Biochemist: The target is a PUL domain-containing protein from a fabid plant, possibly just one domain of it, and the binder is a nanobody.

Target sequence: MQDYAVLLIEKKDQEDQSQVLSAALVIVEEEILEVDSEFHVLVAIGSLMLDGLVRKIALDLDVEDIAKAAKASKDAKIAEVGVDIELLTKQS

Starting nanobody: QVQLQESGGGLVQAGGSLRLSCAASGRTDSIYMMAWFRQTPGKEREFVAAIGLRKGRPLYADSVKGRLTISRGNAKNTVSLQMNVLKPDDTAVYYCAAAGLDDYGVYMYWGQGTQVTVSS

Computed backbone of the complex, before any changes:
Amino acid sequence: MQDYAVLLIEKKDQEDQSQVLSAALVIVEEEILEVDSEFHVLVAIGSLMLDGLVRKIALDLDVEDIAKAAKASKDAKIAEVGVDIELLTKQS
Amino acid sequence: QVQLQESGGGLVQAGGSLRLSCAASGRTDSIYMMAWFRQTPGKEREFVAAIGLRKGRPLYADSVKGRLTISRGNAKNTVSLQMNVLKPDDTAVYYCAAAGLDDYGVYMYWGQGTQVTVSS
Repeated sequence: MQDYAVLLIEKKDQEDQSQVLSAALVIVEEEILEVDSEFHVLVAIGSLMLDGLVRKIALDLDVEDIAKAAKASKDAKIAEVGVDIELLTKQS
Repeated sequence: QVQLQESGGGLVQAGGSLRLSCAASGRTDSIYMMAWFRQTPGKEREFVAAIGLRKGRPLYADSVKGRLTISRGNAKNTVSLQMNVLKPDDTAVYYCAAAGLDDYGVYMYWGQGTQVTVSS
């Protein structure tokens, strides 16, 4: 099982973070990930969004749609991280 | 070990169209998306568009929606960017990118870039 949260958090350059964010957003929607991998990519997206500038970029890239889809998951951990991401989209 | 080869850049008049292409080669079984970024001198590299290699769902920056279209090409692991109604502000070096996942997270591969110049 891959641990994506550690590596994504270690990228502090905003240019690198936005590049990784865009890839994570597309990859998570491809329906290619096992549940544990999907969960970890979603956690990484939420972790990147703790930075206010990265969060603004995520909003511009429609991360709200990803949060909505995650909240609808039958997997409880994915649904919970979907709620967390949605809450981040409402912060200023 | 993924190599990206861009093509299709050049000079075009404002209002015109251009089609960029990018092909991935090497160990491509581990990449899941391809994308276009662009950069003007003195500015950060800007996301333009991305597409997933399995489902083909596109993602666009707001600044290019409606004018630029990313699509998968006929060849496996090939993407193109159709650029319509070009403006001088679209002048930039356009970089192809690919991304995959490994045990350590998301990793990116980059092409060398192709120049697009839009004259008025």

Where is the site?

Structural biologist: On a largely helical surface, where the target's hydrophobic Val26, Ile27 and Ile32 neighbour its acidic Glu29, Glu30 and Glu31. Numbering runs sequentially along each chain, without an antibody scheme. All structures and binding effects here are computed, not measured. Each variant is compared with the reference, the best design so far.

Biochemist: What does Met33Trp in CDR1 do?

Structural biologist: Predicted affinity falls sharply. Met33 lies against the target's Ala23, Val26 and Ile27, whereas the variant has no reliable pose. A rigid indole probably cannot fit where flexible methionine does.

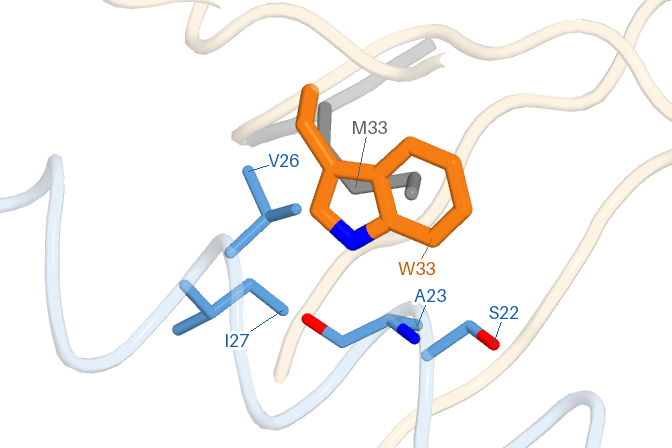
Met33Trp near the target's Ala23, Val26 and Ile27, with the old side chain gray, the new one orange and target residues blue. Dashes in these pictures mark polar contacts in a single prediction; the description keeps to bonds found in a majority of the models.

Biochemist: And Tyr32Ile with Gly52Trp in CDR2?

Structural biologist: Predicted affinity falls a long way, and the pose is uncertain. Tyr32 rests on the target's Ile27 and Ile32, while Gly52 grazes its Val26 and Glu30. Tryptophan may crowd that gap, but either mutation could be responsible.

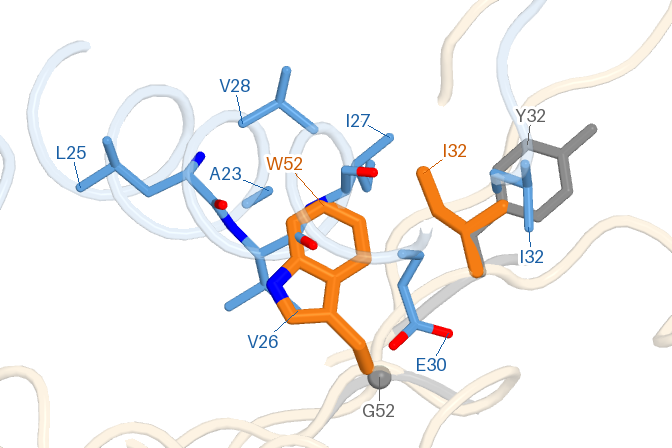
Tyr32Ile and Gly52Trp, laid onto the reference pose, near the target's Val26, Ile27, Glu30 and Ile32.

Biochemist: How about Leu59Asn in CDR2 with Asp102Gly in CDR3?

Structural biologist: There is a large fall in predicted affinity, with no dependable pose. Leu59 covers the target's Val26 and Leu61, a greasy patch that polar asparagine should suit poorly. Asp102 hardly reaches the target, though glycine could loosen its loop.

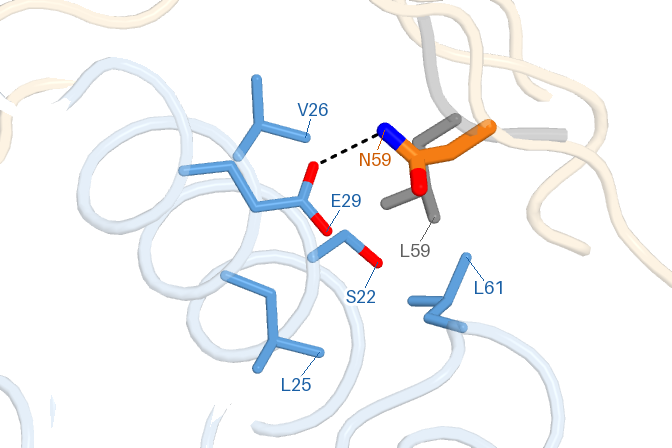
Leu59Asn beside the target's Val26 and Leu61.

Biochemist: What about Leu53Trp in CDR2?

Structural biologist: Predicted affinity holds about steady, so the reference stays. Either residue hydrogen-bonds to the target's Glu30 through its backbone, which may explain the tolerance. The binder's Arg54 loses its hydrogen bond to the target's Glu31 backbone.

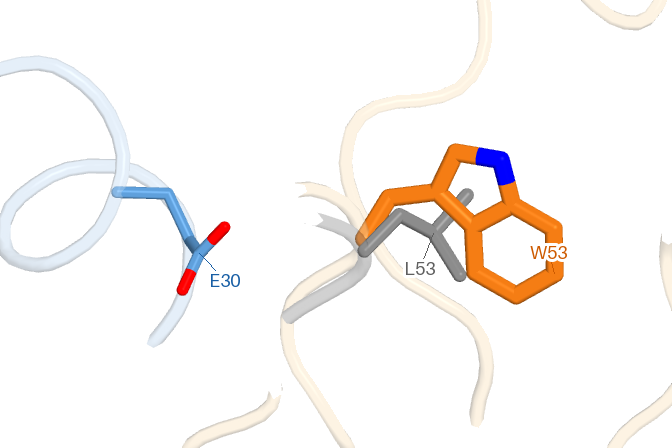
Leu53Trp beside the target's Glu30.

Biochemist: Lys55Ala in CDR2 with Gly105Val in CDR3?

Structural biologist: Predicted affinity hardly moves, and neither is kept. Alanine retains the backbone hydrogen bond to the target's Glu30 but gives up lysine's packing and its salt bridge with Glu31. Val105, like glycine, only brushes the target. Elsewhere the binder's Leu53 and Arg54 lose hydrogen bonds while Tyr32 and Tyr104 gain packing, so the effects may cancel.

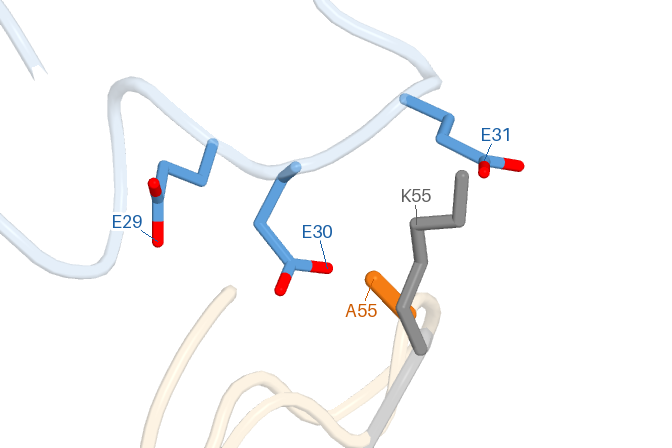
Lys55Ala near the target's Glu30 and Glu31.

Biochemist: What happens with Leu53His and Arg54His?

Structural biologist: Predicted affinity is essentially unchanged, and the reference stands. Both histidines keep backbone hydrogen bonds to the target's Glu30, although arginine's contacts with Glu31 and Ile32 disappear. The main chain seems to matter more here than the side chains.

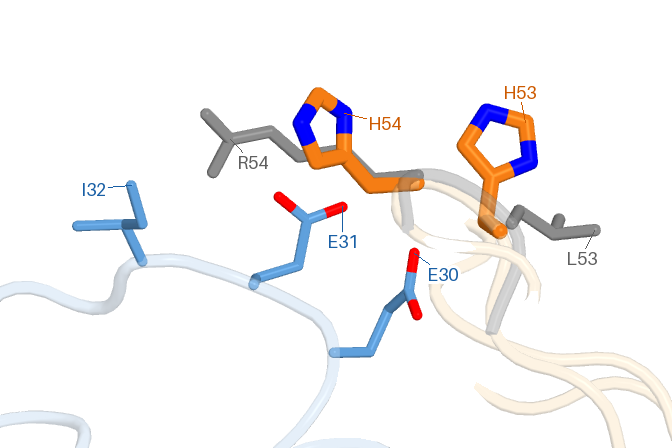
Leu53His and Arg54His near the target's Glu30, Glu31 and Ile32.

Biochemist: And Gly52Leu with Asp103Ser in CDR3?

Structural biologist: Predicted affinity falls steeply, and no convincing pose emerges. Asp103 only skims the target's Gln2 and Leu7. I suspect leucine lacks room beside its Val26 and Glu30, but the mutations are not separated.

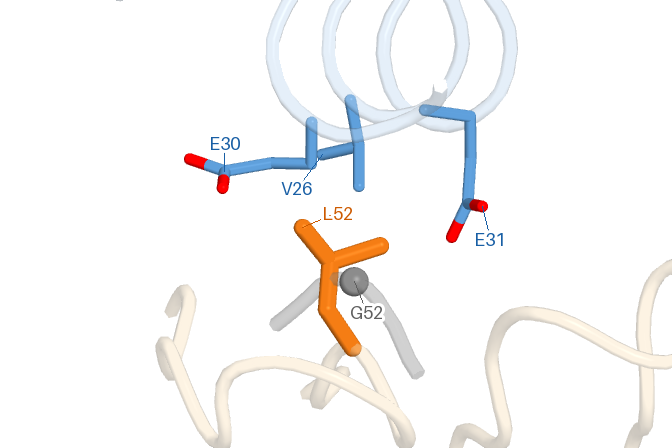
Gly52Leu near the target's Val26 and Glu30.

Biochemist: What do Tyr32Leu and Arg54Leu give?

Structural biologist: Predicted affinity rises, making this the reference. Leu32 packs against the target's Ile27 and Ile32, as tyrosine did. Leu54 keeps the Glu30 backbone-mediated bond and the Ile32 contact but loses the bond to Glu31. The binder's Met108 now meets the target's Gln19. Leucine suits hydrophobic neighbours, yet these contacts do not clearly explain the gain.

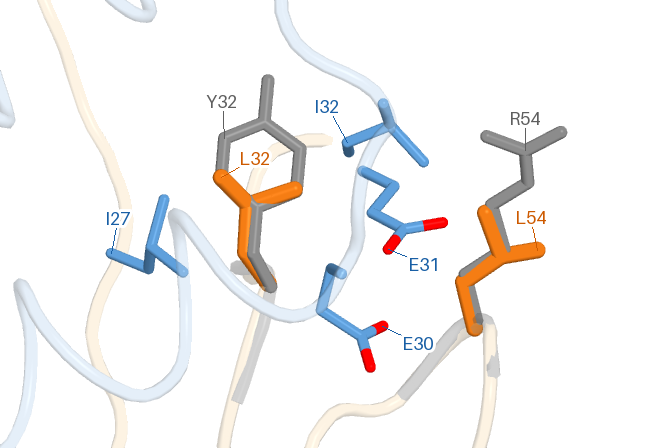
Tyr32Leu and Arg54Leu near the target's Ile27, Glu30, Glu31 and Ile32.

Biochemist: Arg57Pro in CDR2 with Asp103Ser?

Structural biologist: Predicted affinity falls heavily, leaving no trustworthy pose. In the reference, Arg57 forms a salt bridge with the target's Glu29; proline removes the charge and constrains the backbone. Asp103 is peripheral, but its replacement features in an earlier large fall, so it remains a suspect.

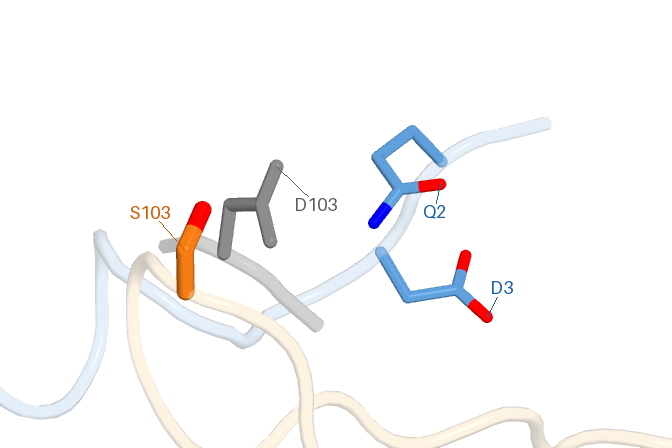
Asp103Ser near the target's Gln2 and Asp3.

Biochemist: How do Leu32Val and Asp103Tyr fare?

Structural biologist: Predicted affinity falls far below the reference, with the pose unresolved. Shorter valine may not reach the target's Ile27 and Ile32 as leucine does. Alternatively, Asp103 may support CDR3 despite scarcely contacting the target.

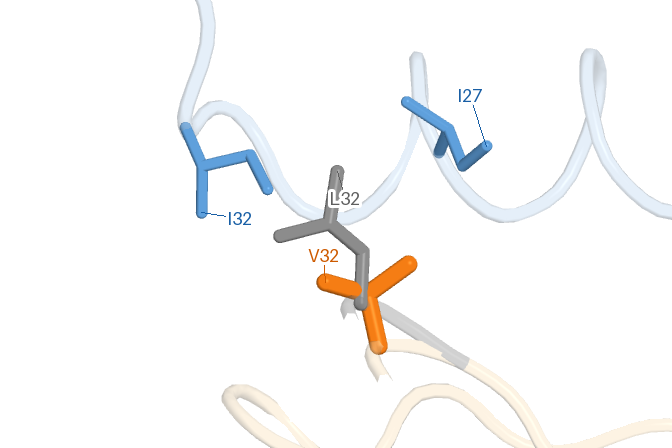
Leu32Val beside the target's Ile27 and Ile32.

Biochemist: And Leu53Phe with Arg57Pro?

Structural biologist: The predicted fall in affinity is large, and the binder cannot be placed reliably. Position 53, which bonds to the target's Glu30 through its backbone, tolerates tryptophan and histidine. That points toward proline and the loss of the Glu29 salt bridge, without proving it.

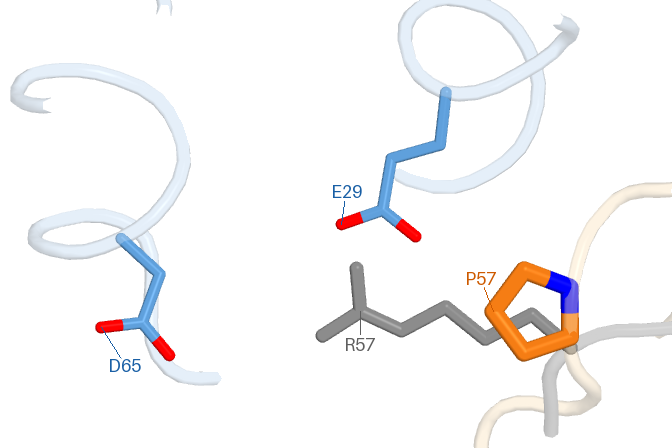
Arg57Pro near the target's Glu29 and Asp65.

Biochemist: What about Gly52Arg with Gly105Tyr?

Structural biologist: Predicted affinity falls drastically, without a credible pose. Both glycines only graze the target. Arginine might seem suited to the nearby glutamates, but every larger residue tried at 52 accompanies a large fall, suggesting too little space. Tyr105 could also contribute.

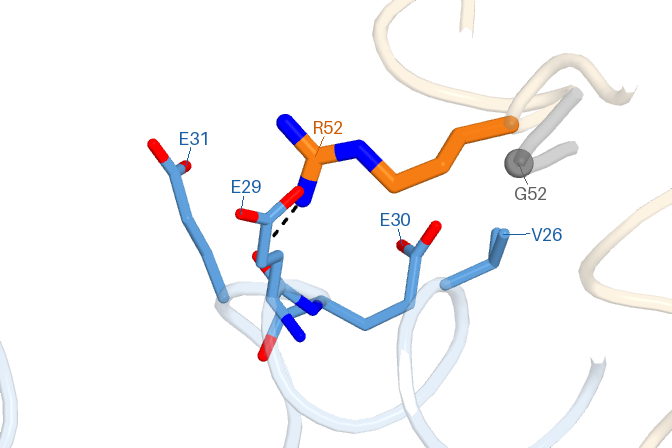
Gly52Arg near the target's Val26, Glu29, Glu30 and Glu31.

Biochemist: Leu32Ile with Val106Asp in CDR3?

Structural biologist: Here predicted affinity falls sharply, and the pose is in doubt. Val106 touches the target's Val20, where aspartate would put a charge against a nonpolar surface. Isoleucine, branched near the backbone like valine, may also fit the target's Ile27 and Ile32 less well than leucine.

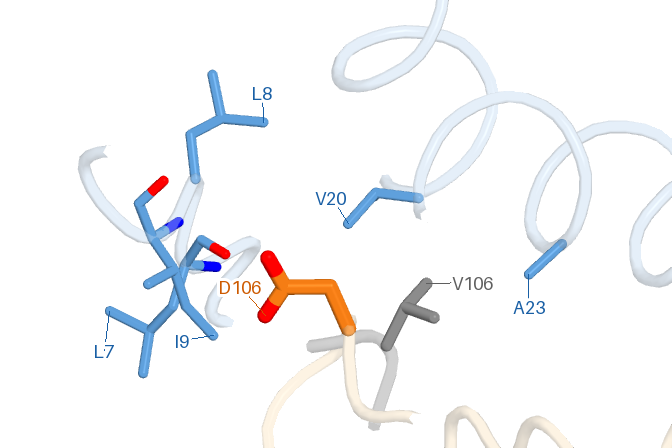
Val106Asp, laid onto the reference pose, near the target's Leu8 and Val20.

Biochemist: What comes of Leu59Phe with Gly105Leu?

Structural biologist: Predicted affinity rises, and both enter the reference. Phe59 retains leucine's contacts with the target's Val26 and Leu61 and extends to Glu29 and Asp62. Leu105 packs against its Leu7, which glycine barely reached. The binder's Lys55 and Arg57 also gain salt bridges with Glu29 and Asp62, respectively. Fuller packing plausibly helps, though neither mutation can take sole credit.

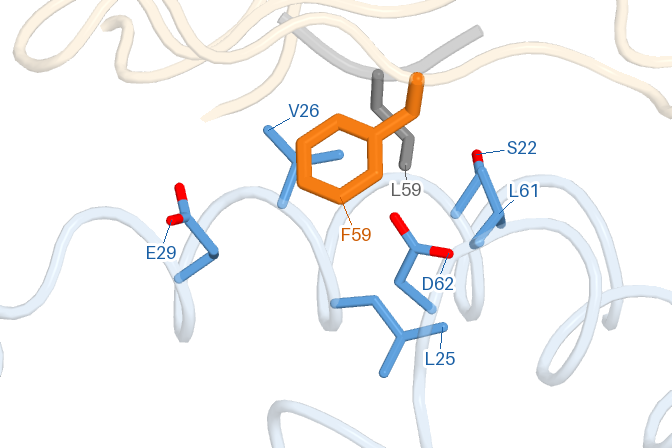
Leu59Phe near the target's Val26, Glu29, Leu61 and Asp62.

Biochemist: And Leu54Arg, restoring the starting residue?

Structural biologist: It brings a rise in predicted affinity and is carried forward. Arginine keeps leucine's contacts with the target's Glu30 and Ile32 and adds a hydrogen bond to the Glu30 backbone. The pose shifts: the binder's Gly56 bonds to Glu30 and its Arg45 pairs with the target's Glu15, while some CDR3 packing is lost. Positive charge suits this acidic loop, but the benefit may depend on context, since leucine was part of an earlier gain.

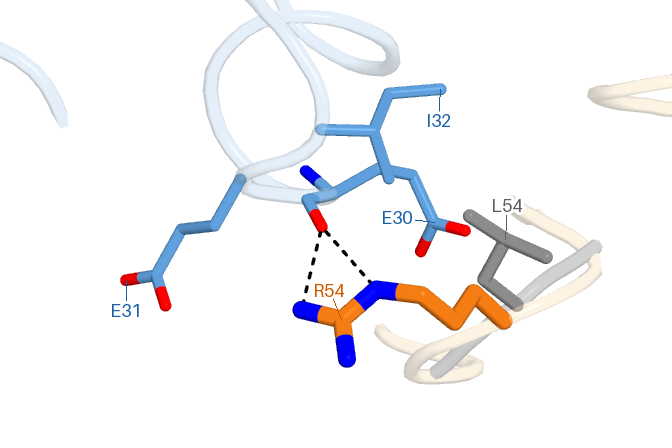
Leu54Arg beside the target's Glu30, Glu31 and Ile32.

Biochemist: What about Leu32Tyr with Leu53Trp?

Structural biologist: Predicted affinity rises, so this becomes the reference. Tyr32 keeps the packing on the target's Ile27 and Ile32 and adds a hydrogen bond to its Ala23 backbone, something leucine's side chain cannot offer. Trp53 preserves the bond to Glu30. The binder's Tyr104 gains contact with the target's Val41, while Met33 loses some packing and Lys55 its Glu29 salt bridge. Leu53Trp alone was neutral earlier, hinting at tyrosine, but the background differs.

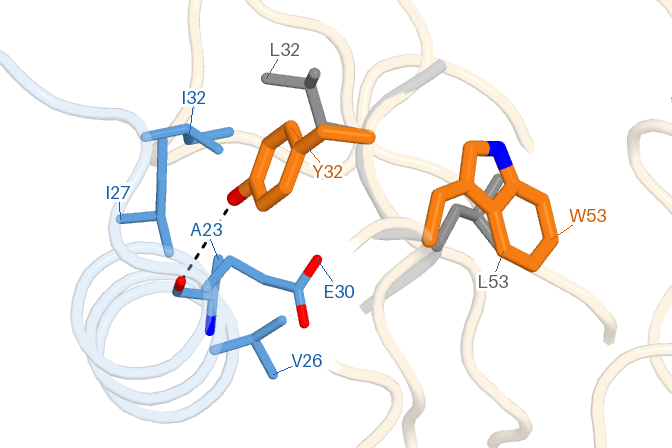
Leu32Tyr and Leu53Trp near the target's Ala23, Ile27, Glu30 and Ile32.

Biochemist: Which design is best overall?

Structural biologist: That one. Its predicted affinity is far above the start's, and its modelled interface is confident. With positions 32 and 54 restored, the net mutations are Leu53Trp, Leu59Phe and Gly105Leu.

Final nanobody: QVQLQESGGGLVQAGGSLRLSCAASGRTDSIYMMAWFRQTPGKEREFVAAIGWRKGRPFYADSVKGRLTISRGNAKNTVSLQMNVLKPDDTAVYYCAAAGLDDYLVYMYWGQGTQVTVSS

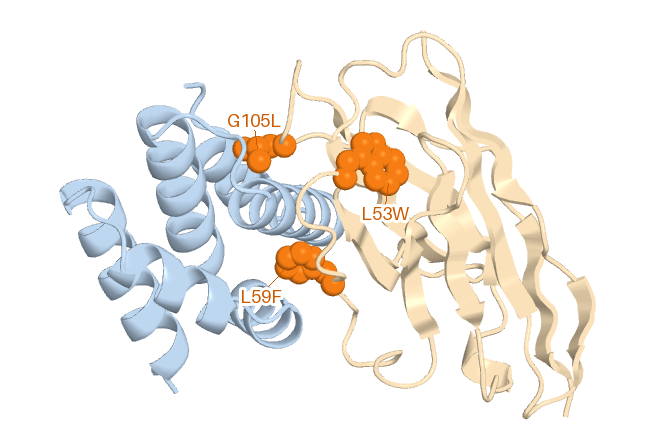
The final complex, with the target pale blue, the binder pale orange and side chains differing from the start as orange spheres.

Biochemist: So what does this target want from a binder?

Structural biologist: The predictions favor hydrophobic packing beside a positively charged CDR2. They favor tyrosine or leucine at binder position 32 against the target's Ile27 and Ile32, methionine at 33 against Val26, and phenylalanine at 59 over Leu25 and Val26. In CDR3, Tyr104 and Leu105 end up against the target's Val41, while the framework's Phe37, Phe47 and Trp110 meet its Gln19, Ser22 and Leu61.

Binder positions 53 to 56 hold the target's Glu30 through backbone hydrogen bonds, with some freedom of side chain at 53 to 55. Arginine is favored at 54 in the later pose, and Arg57 pairs with the target's Glu29, Asp62 and Asp65.

The clearest thing to avoid is tryptophan at 33. The predictions also argue against enlarging Gly52, proline at 57, valine or isoleucine at 32, asparagine at 59, aspartate at 106 and replacing Asp103, though each of those comes only from paired mutations.